Student: What surface of the target does this binder cover?

Tutor: A mostly helical patch, with some adjoining loop residues, on a bacterial co-chaperone DjlA N-terminal domain-containing protein. The structures and binding outcomes we discuss are all computed rather than measured.

Student: The target's sequence is: MKKIESIAYLYASMMNSDDKIATKELESWYKAARKRWPEVTKEDAGNTLKNTLYFLKSQSSSERINNLEIVLKELKTNLKKTELDNLAKDLSDLIQSDGKITVGEINLAGLLRWKLGTDINFN

The starting binder is a nanobody: QVQLVESGGGLVQPGGRLRLSCAASGFTGSPFSMQWYRQSPGTERELVAAILINIGLTDYGDSVKGRFTISRDNAKTTVYLEMNSLKPEDTATYYCSARQDGRDYWGRGTQVTVSS

Structure prediction before any mutation:
Amino acid sequence: MKKIESIAYLYASMMNSDDKIATKELESWYKAARKRWPEVTKEDAGNTLKNTLYFLKSQSSSERINNLEIVLKELKTNLKKTELDNLAKDLSDLIQSDGKITVGEINLAGLLRWKLGTDINFN
Amino acid sequence: QVQLVESGGGLVQPGGRLRLSCAASGFTGSPFSMQWYRQSPGTERELVAAILINIGLTDYGDSVKGRFTISRDNAKTTVYLEMNSLKPEDTATYYCSARQDGRDYWGRGTQVTVSS
């Protein structure tokens, strides 16, 4: 359960927008959540992401990066390498869903690659 | 019944310290997040500090960064606001808030007055 909130934080951080969550972003999150927590309902997974986005929107850019680094360190400590690799692949799919990479998405992807110790595909 | 009960407010001199507490009850499990807001007469309510209860991530308003610290107890039913280096502009009613399942819950508030 605690890990779902940490992974939701990663997803919310990659959704660098003031707009509503795009349908493709929500489905990407839900697919990743169901894969790891098969009993999670769509409502509970959606609420977790939305509440995380609400919290994240109150933060300055530096606070977002600091908290993201805390989350990444915790996940690296608590997840097996295969789980980290799968998470990086799932997050790379989110980054690529736009068909292009924004400056903000590039910075977060680079941070994830560095912190998770895995390659995240920018293409 | 969800309840949020603040305590620890009072009168303190500039440069002093106070510790506020907010006890949460009536939630199924822990709330997703808890926050401290404050409001002075004639002003809008402003965020002071926030914490994601389960993973411990925090955030602070610009005017209190470095002076205030939000924390939670091990049971995750009480949050604290440690206030150091208090200034007269910190005088306000401080409200505890919690967010769960897309709903916001509020306490009644506790008064903090910083005056010589």

Numbering runs sequentially along each chain, with no antibody scheme. Each mutant is built on the best design so far, which we call the reference. First come tyrosine in place of Leu57 in the binder's CDR2 loop and asparagine in place of Gly102 in CDR3. Which binds more tightly, mutant or reference?

Tutor: The reference, by prediction. Neither has a reliable placement on the target, so contacts cannot explain the difference.

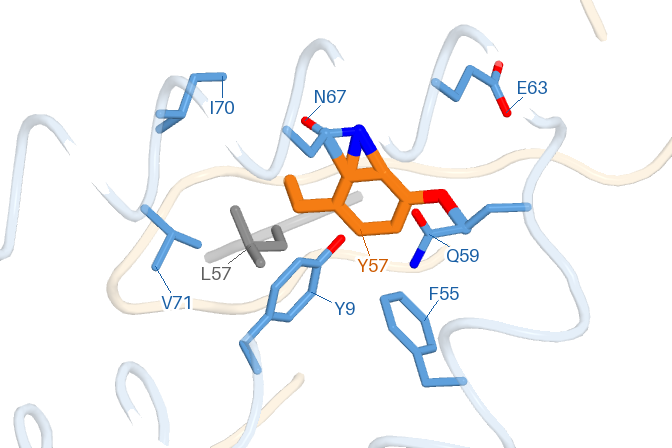
Tyrosine (orange, new) replaces binder Leu57 (gray, old), with target residues including Tyr9, Phe55 and Asn67 in blue. Throughout, dashed lines are the polar contacts of just the one model drawn; some don't hold up in repeat predictions, and the text doesn't count them.

Student: What is the verdict on leucine in place of Phe32 in CDR1 and methionine in place of Arg99 in CDR3: tighter, looser or the same?

Tutor: Looser, as modelled. An aromatic ring and a positive charge go, but the complex is too uncertain to say which matters.

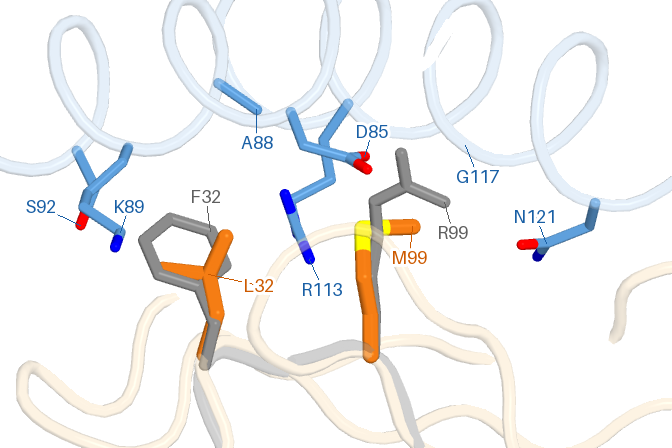
Leucine replaces Phe32 and methionine replaces Arg99, with the old binder overlaid on the new pose and target Asp85, Lys89 and Arg113 shown.

Student: Would isoleucine in place of Asn54 in CDR2 and lysine in place of Gly102 hurt the grip?

Tutor: Yes, they are predicted to weaken it. Again there are no trustworthy contacts to read, and the starting design remains the reference.

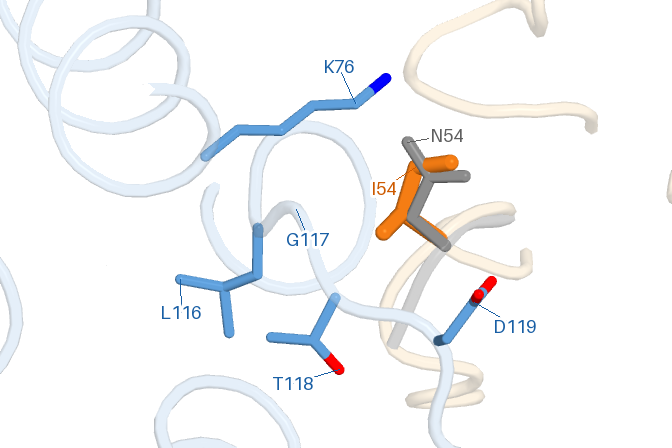
Isoleucine replaces Asn54, with the old binder overlaid on the new pose and target Lys76, Leu116 and Asp119 shown.

Student: My colleague thinks methionine in place of Leu52 in CDR2 makes binding poorer. Is that true?

Tutor: No, predicted binding is far stronger. The nanobody now takes a definite position, with Met52 against the target's Phe55. Methionine is longer and more flexible than branched leucine, and its sulfur interacts well with aromatic rings, which may explain the fit. This mutant becomes the reference.

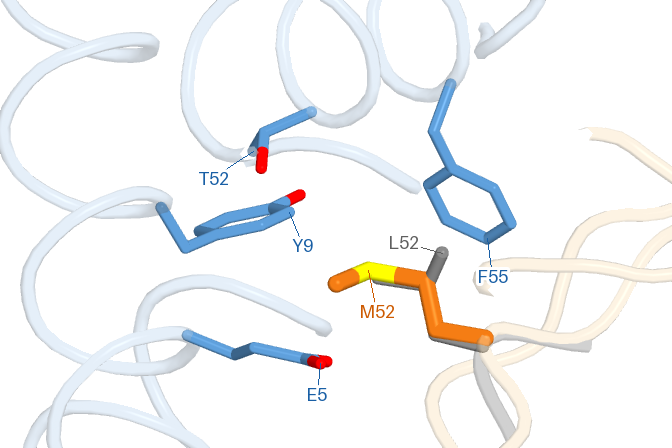
Methionine replaces Leu52, shown with target Glu5, Tyr9, Thr52 and Phe55.

Student: Compare it with a mutant carrying leucine in place of Phe32 and asparagine in place of Met52. Which binds more tightly?

Tutor: The reference, by a wide computed margin. Its Phe32 rests against target Glu5, Asn51 and Thr52, and its Met52 against Phe55, whereas the mutant cannot be placed reliably. Shortening both side chains probably costs packing, though their effects cannot be separated.

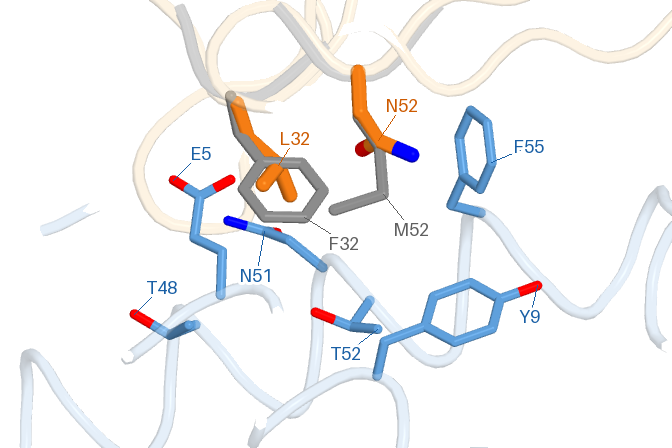
Leucine replaces Phe32 and asparagine replaces Met52, overlaid on the earlier pose with target Asn51, Thr52 and Phe55.

Student: Tighter, looser or the same with valine in place of Ile55 and threonine in place of Leu57, both in CDR2?

Tutor: Much looser, the prediction says. Leu57 reaches target Tyr9, Phe55, Asn67, Ile70 and Val71, while threonine keeps only Tyr9 and Asn67. Ile55 meets target Lys2 and Glu5, valine just Glu5, and binder Asn54 stops resting on Glu5. Small, polar threonine may suit that largely hydrophobic patch poorly, but valine could share the blame.

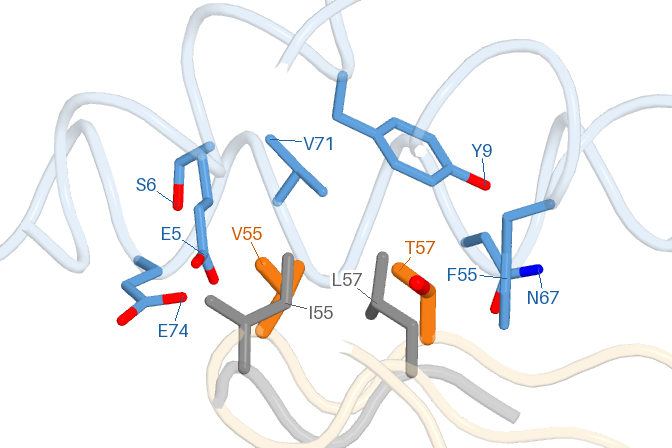
Threonine replaces Leu57 and valine replaces Ile55, shown with target Glu5, Tyr9, Phe55 and Asn67.

Student: Would tryptophan in place of Phe32 hurt the binder's hold?

Tutor: Yes, severely in the model. The phenylalanine's contacts with target Glu5, Asn51 and Thr52 give way to an uncertain complex. Tryptophan is also aromatic, so the larger ring's size or shape is the likely problem.

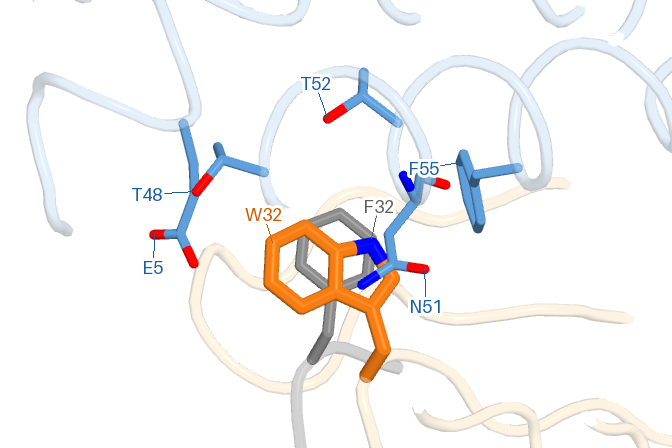
Tryptophan replaces Phe32, shown with target Glu5, Asn51 and Thr52.

Student: My colleague expects poorer binding with aspartate in place of Arg99. Do you agree?

Tutor: Yes, that matches the prediction. Arg99 hydrogen-bonds to target Asn51 and lies against Asn51 and Tyr54. Aspartate makes no lasting contact, perhaps because it is too short, although the charge also reverses.

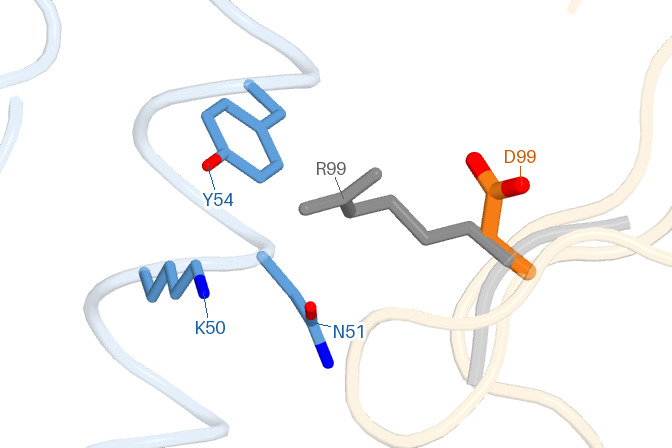
Aspartate replaces Arg99, shown with target Lys50, Asn51 and Tyr54.

Student: Which holds more tightly, the reference or a mutant with asparagine in place of Met52 and glycine in place of Asp101 in CDR3?

Tutor: The reference is predicted to, by far. Its Met52 leans on target Phe55, while its Asp101 only grazes Asn47 and Asn51. The mutant has no dependable placement. Losing methionine's nonpolar contact is a plausible cause, though this pair does not isolate it.

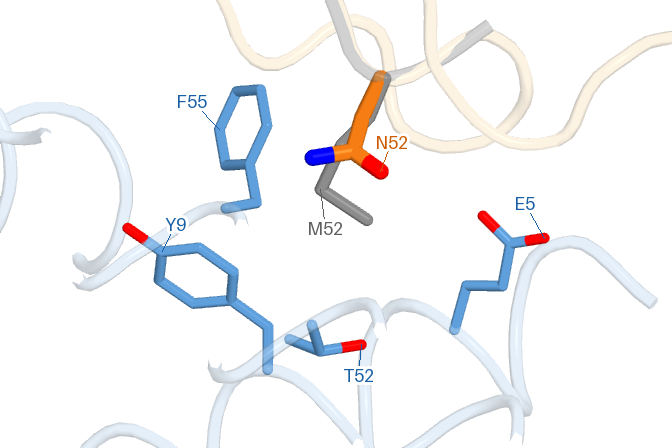
Asparagine replaces Met52, overlaid on the earlier pose with target Tyr9 and Phe55.

Student: Your verdict on histidine in place of Ile55?

Tutor: About the same computed binding. Isoleucine touches target Lys2 and Glu5; histidine touches Glu5 and Ser6, hydrogen-bonding to the latter. Binder Met52 gains contact with Glu5, while binder Asn54 loses its hydrogen bond and packing there. The changes appear to cancel, and isoleucine stays.

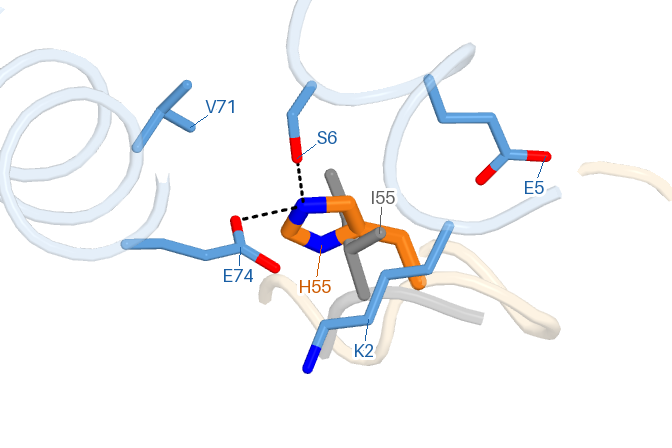
Histidine replaces Ile55, shown with target Lys2, Glu5 and Ser6.

Student: Would arginine in place of Ile55 weaken the grip?

Tutor: Yes, a large loss is predicted. Where isoleucine sits against target Lys2 and Glu5, arginine yields no credible arrangement. A nearby glutamate does not guarantee a salt bridge, and a long, positive side chain may fit badly beside the target's N-terminal lysines.

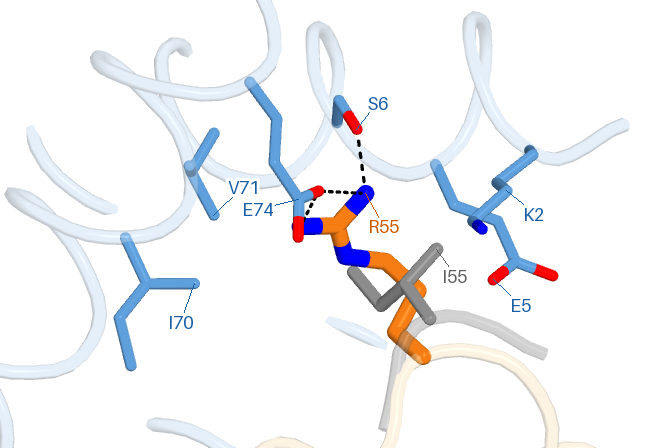
Arginine replaces Ile55, shown with target Lys2, Glu5 and Glu74.

Student: Is my colleague justified in expecting poorer binding from proline in place of Asn54 and leucine in place of Asp101?

Tutor: Yes, modelled binding is far poorer. Asn54 touches and hydrogen-bonds to target Glu5, and Asp101 brushes target Asn47 and Asn51, but the mutant's position is unresolved. Proline cannot donate a hydrogen bond and may distort CDR2; leucine could contribute too.

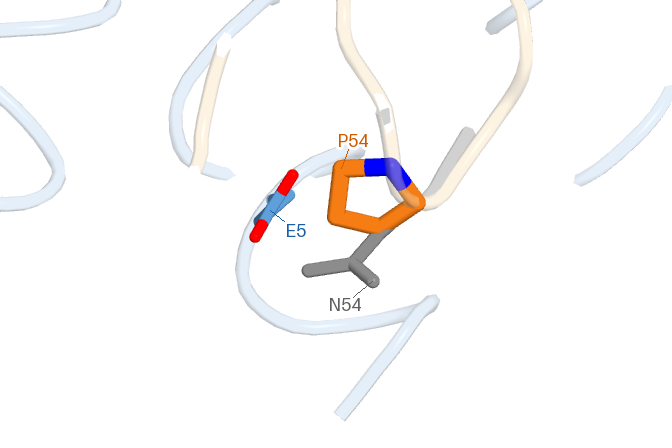
Proline replaces Asn54, overlaid on the earlier pose with target Glu5.

Student: Take tyrosine in place of Ile51 in CDR2 and serine in place of Leu57. Is the mutant or the reference tighter?

Tutor: The reference, with a large predicted lead. Ile51 only skims target Phe55, while Leu57 covers the patch around target Tyr9, Ile70 and Val71. The mutant finds no convincing placement. Serine may leave that patch uncovered, or tyrosine may crowd the loop.

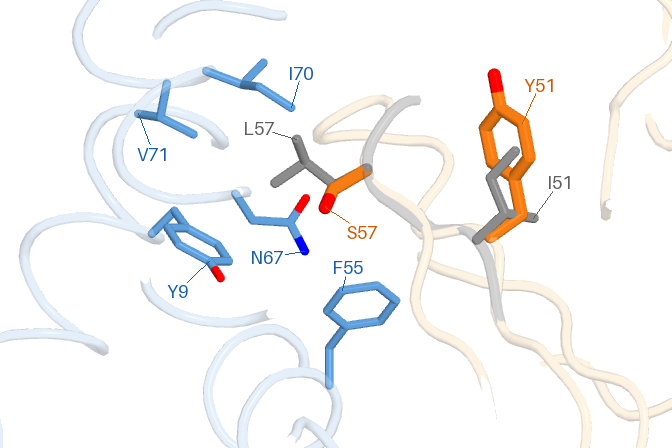
Serine replaces Leu57 and tyrosine replaces Ile51, overlaid on the earlier pose with target Tyr9, Phe55, Ile70 and Val71.

Student: Tighter, looser or the same with serine in place of Asn54 and asparagine in place of Asp59, both in CDR2?

Tutor: Tighter, by prediction. Asp59 hydrogen-bonds to target Ser58 and touches Gln59, but sits near the like charge of Glu63. Neutral asparagine keeps those contacts, rests on target Phe55, and adds hydrogen bonds to the target's Gln59, Asn67 and Phe55 backbone. Ser54 preserves the packing and hydrogen bond with target Glu5 and adds a backbone hydrogen bond to Lys3.

Elsewhere, binder Tyr60 gains a backbone hydrogen bond to target Glu63, Met52 reaches target Glu5, and Ile55 shifts from target Lys2 to Lys3. Binder Phe32 and Ala50 lose touch with target Glu5 and Phe55, respectively. Less repulsion and more hydrogen bonding probably help, though neither substitution can take sole credit. Both enter the reference.

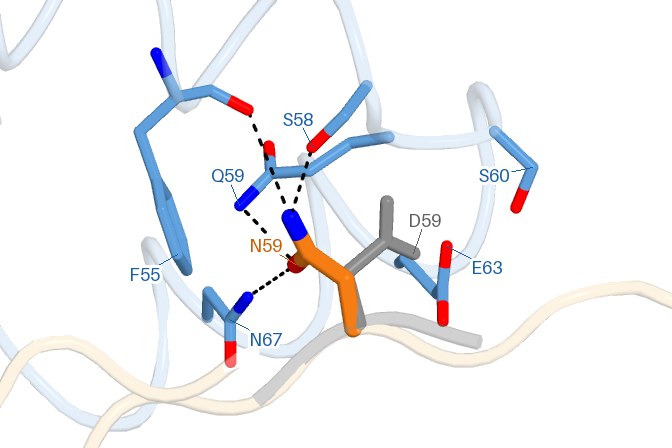
Asparagine replaces Asp59, shown with target Phe55, Ser58, Gln59, Glu63 and Asn67.

Student: Would isoleucine in place of Leu57 and glycine in place of Asp101 hurt the grip?

Tutor: No, they are expected to improve it. Ile57 keeps target Tyr9, Asn67, Ile70 and Val71 but gives up Phe55, which binder Ser33 and Ala50 now touch. Gly101 makes a backbone hydrogen bond to target Asn51, which aspartate only grazes. Binder Met52 also gains target Tyr9, while binder Lys65 loses a hydrogen bond to target Ser60. Glycine may let CDR3 approach more closely while isoleucine maintains the hydrophobic cover. Their shares are unknown, and both carry forward.

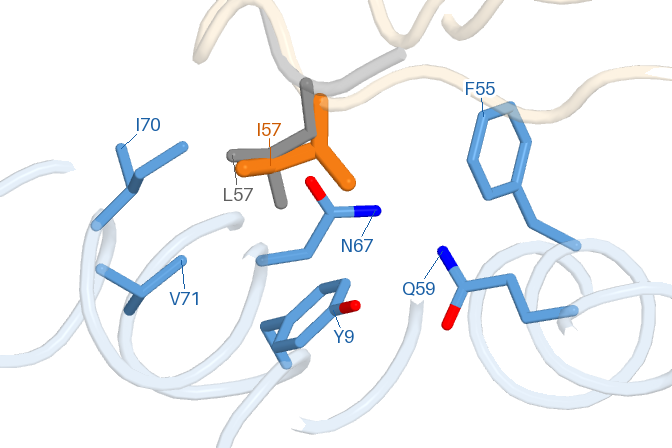
Isoleucine replaces Leu57, shown with target Tyr9, Asn67, Ile70 and Val71.

Student: My colleague suspects that tyrosine in place of Gly102 weakens binding. What is your opinion?

Tutor: Predicted binding is comparable. Neither residue keeps steady contact with the target, so the ring seems to add nothing, and glycine stays.

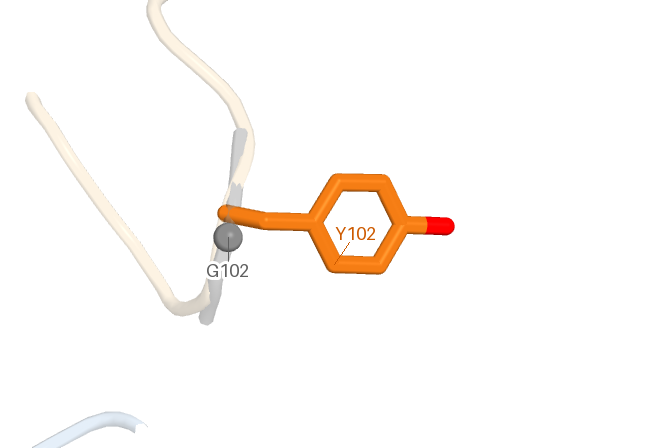
Tyrosine replaces Gly102, with no target residue close enough to draw.

Student: Now pair tyrosine in place of Gly102 with glycine in place of Ser30 in CDR1. Which is tighter, mutant or reference?

Tutor: Neither; they look equivalent in the model. Position 30 has no lasting contact either way. Tyr102 now brushes target Asn47 and Lys50, and binder Lys76 comes near the like charge of target Lys3. The reference stands.

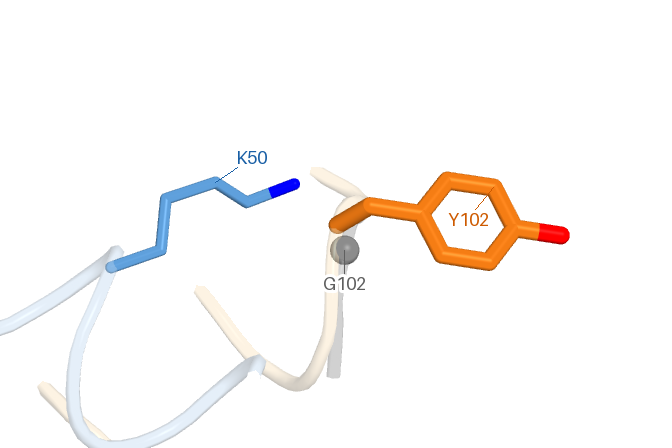
Tyrosine replaces Gly102, shown with target Lys50.

Student: Your verdict on isoleucine in place of Met52 and aspartate in place of Ile55?

Tutor: Far looser, as computed. Met52 nestles against target Glu5, Tyr9 and Phe55, and Ile55 against target Lys3, Glu5 and Tyr9, but the mutant cannot be positioned with confidence. Branching may fit poorly at 52, as the original leucine suggests, and aspartate may be repelled by Glu5.

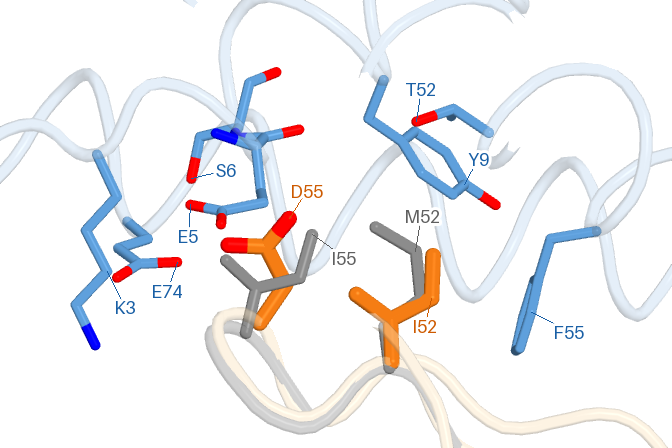
Aspartate replaces Ile55 and isoleucine replaces Met52, overlaid on the earlier pose with target Lys3, Glu5, Tyr9 and Phe55.

Student: Would methionine in place of Asp104 in CDR3 hurt the hold?

Tutor: No, binding is predicted to hold steady. Neither side chain engages the target consistently, and aspartate stays.

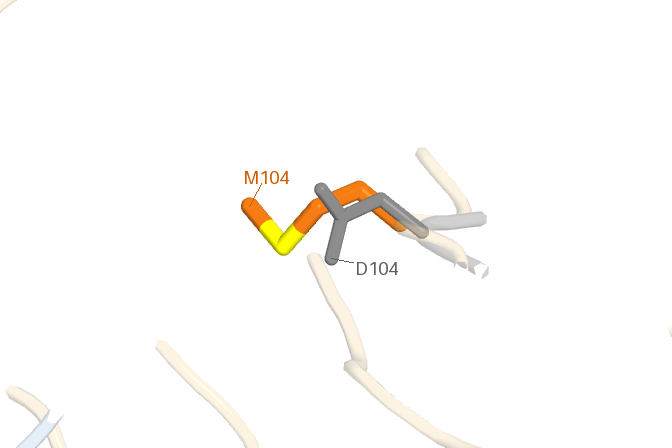
Methionine replaces Asp104, with no target residue close enough to draw.

Student: Which design is best overall?

Tutor: The one carrying Met52, Ser54, Ile57, Asn59 and Gly101. It has a confidently modelled interface and far better predicted binding than the start. Its sequence is: QVQLVESGGGLVQPGGRLRLSCAASGFTGSPFSMQWYRQSPGTERELVAAIMISIGITNYGDSVKGRFTISRDNAKTTVYLEMNSLKPEDTATYYCSARQGGRDYWGRGTQVTVSS

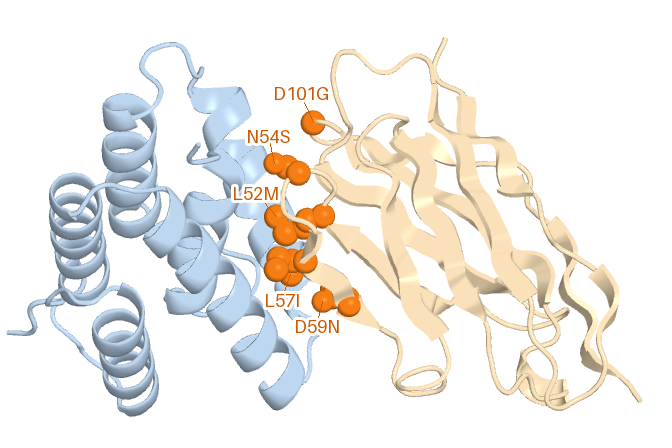
The whole final complex shows the target in pale blue, the binder in pale orange and the side chains that differ from the start as orange spheres.

Student: So what does this target want from a binder?

Tutor: The predictions favor a hydrophobic center supplied by CDR2. The clearest evidence is for flexible methionine at 52, against target Tyr9 and Phe55. Isoleucine or leucine at 57 covers target Tyr9, Ile70 and Val71, while position 55 accepts isoleucine or histidine. In CDR1, phenylalanine at 32 suits target Asn51 and Thr52.

Around that center, they favor hydrogen-bonding partners: a small polar residue at 54 for target Lys3 and Glu5, a neutral amide at 59 for target Ser58 and Gln59, and Arg99 and the Gly101 backbone for target Asn51. Binder Thr58 and Tyr60 add backbone hydrogen bonds to target Asn67 and Glu63, respectively, and framework Lys65 forms a salt bridge with Glu63.

They disfavor tryptophan at 32, leucine at 52, arginine at 55 and aspartate at 99. With less certainty, because the substitutions come in pairs, they also argue against asparagine or isoleucine at 52, proline at 54, aspartate at 55 or 59, and small polar residues at 57. Positions 30, 102 and 104 hardly engage the target, and the substitutions tried there bring no predicted gain.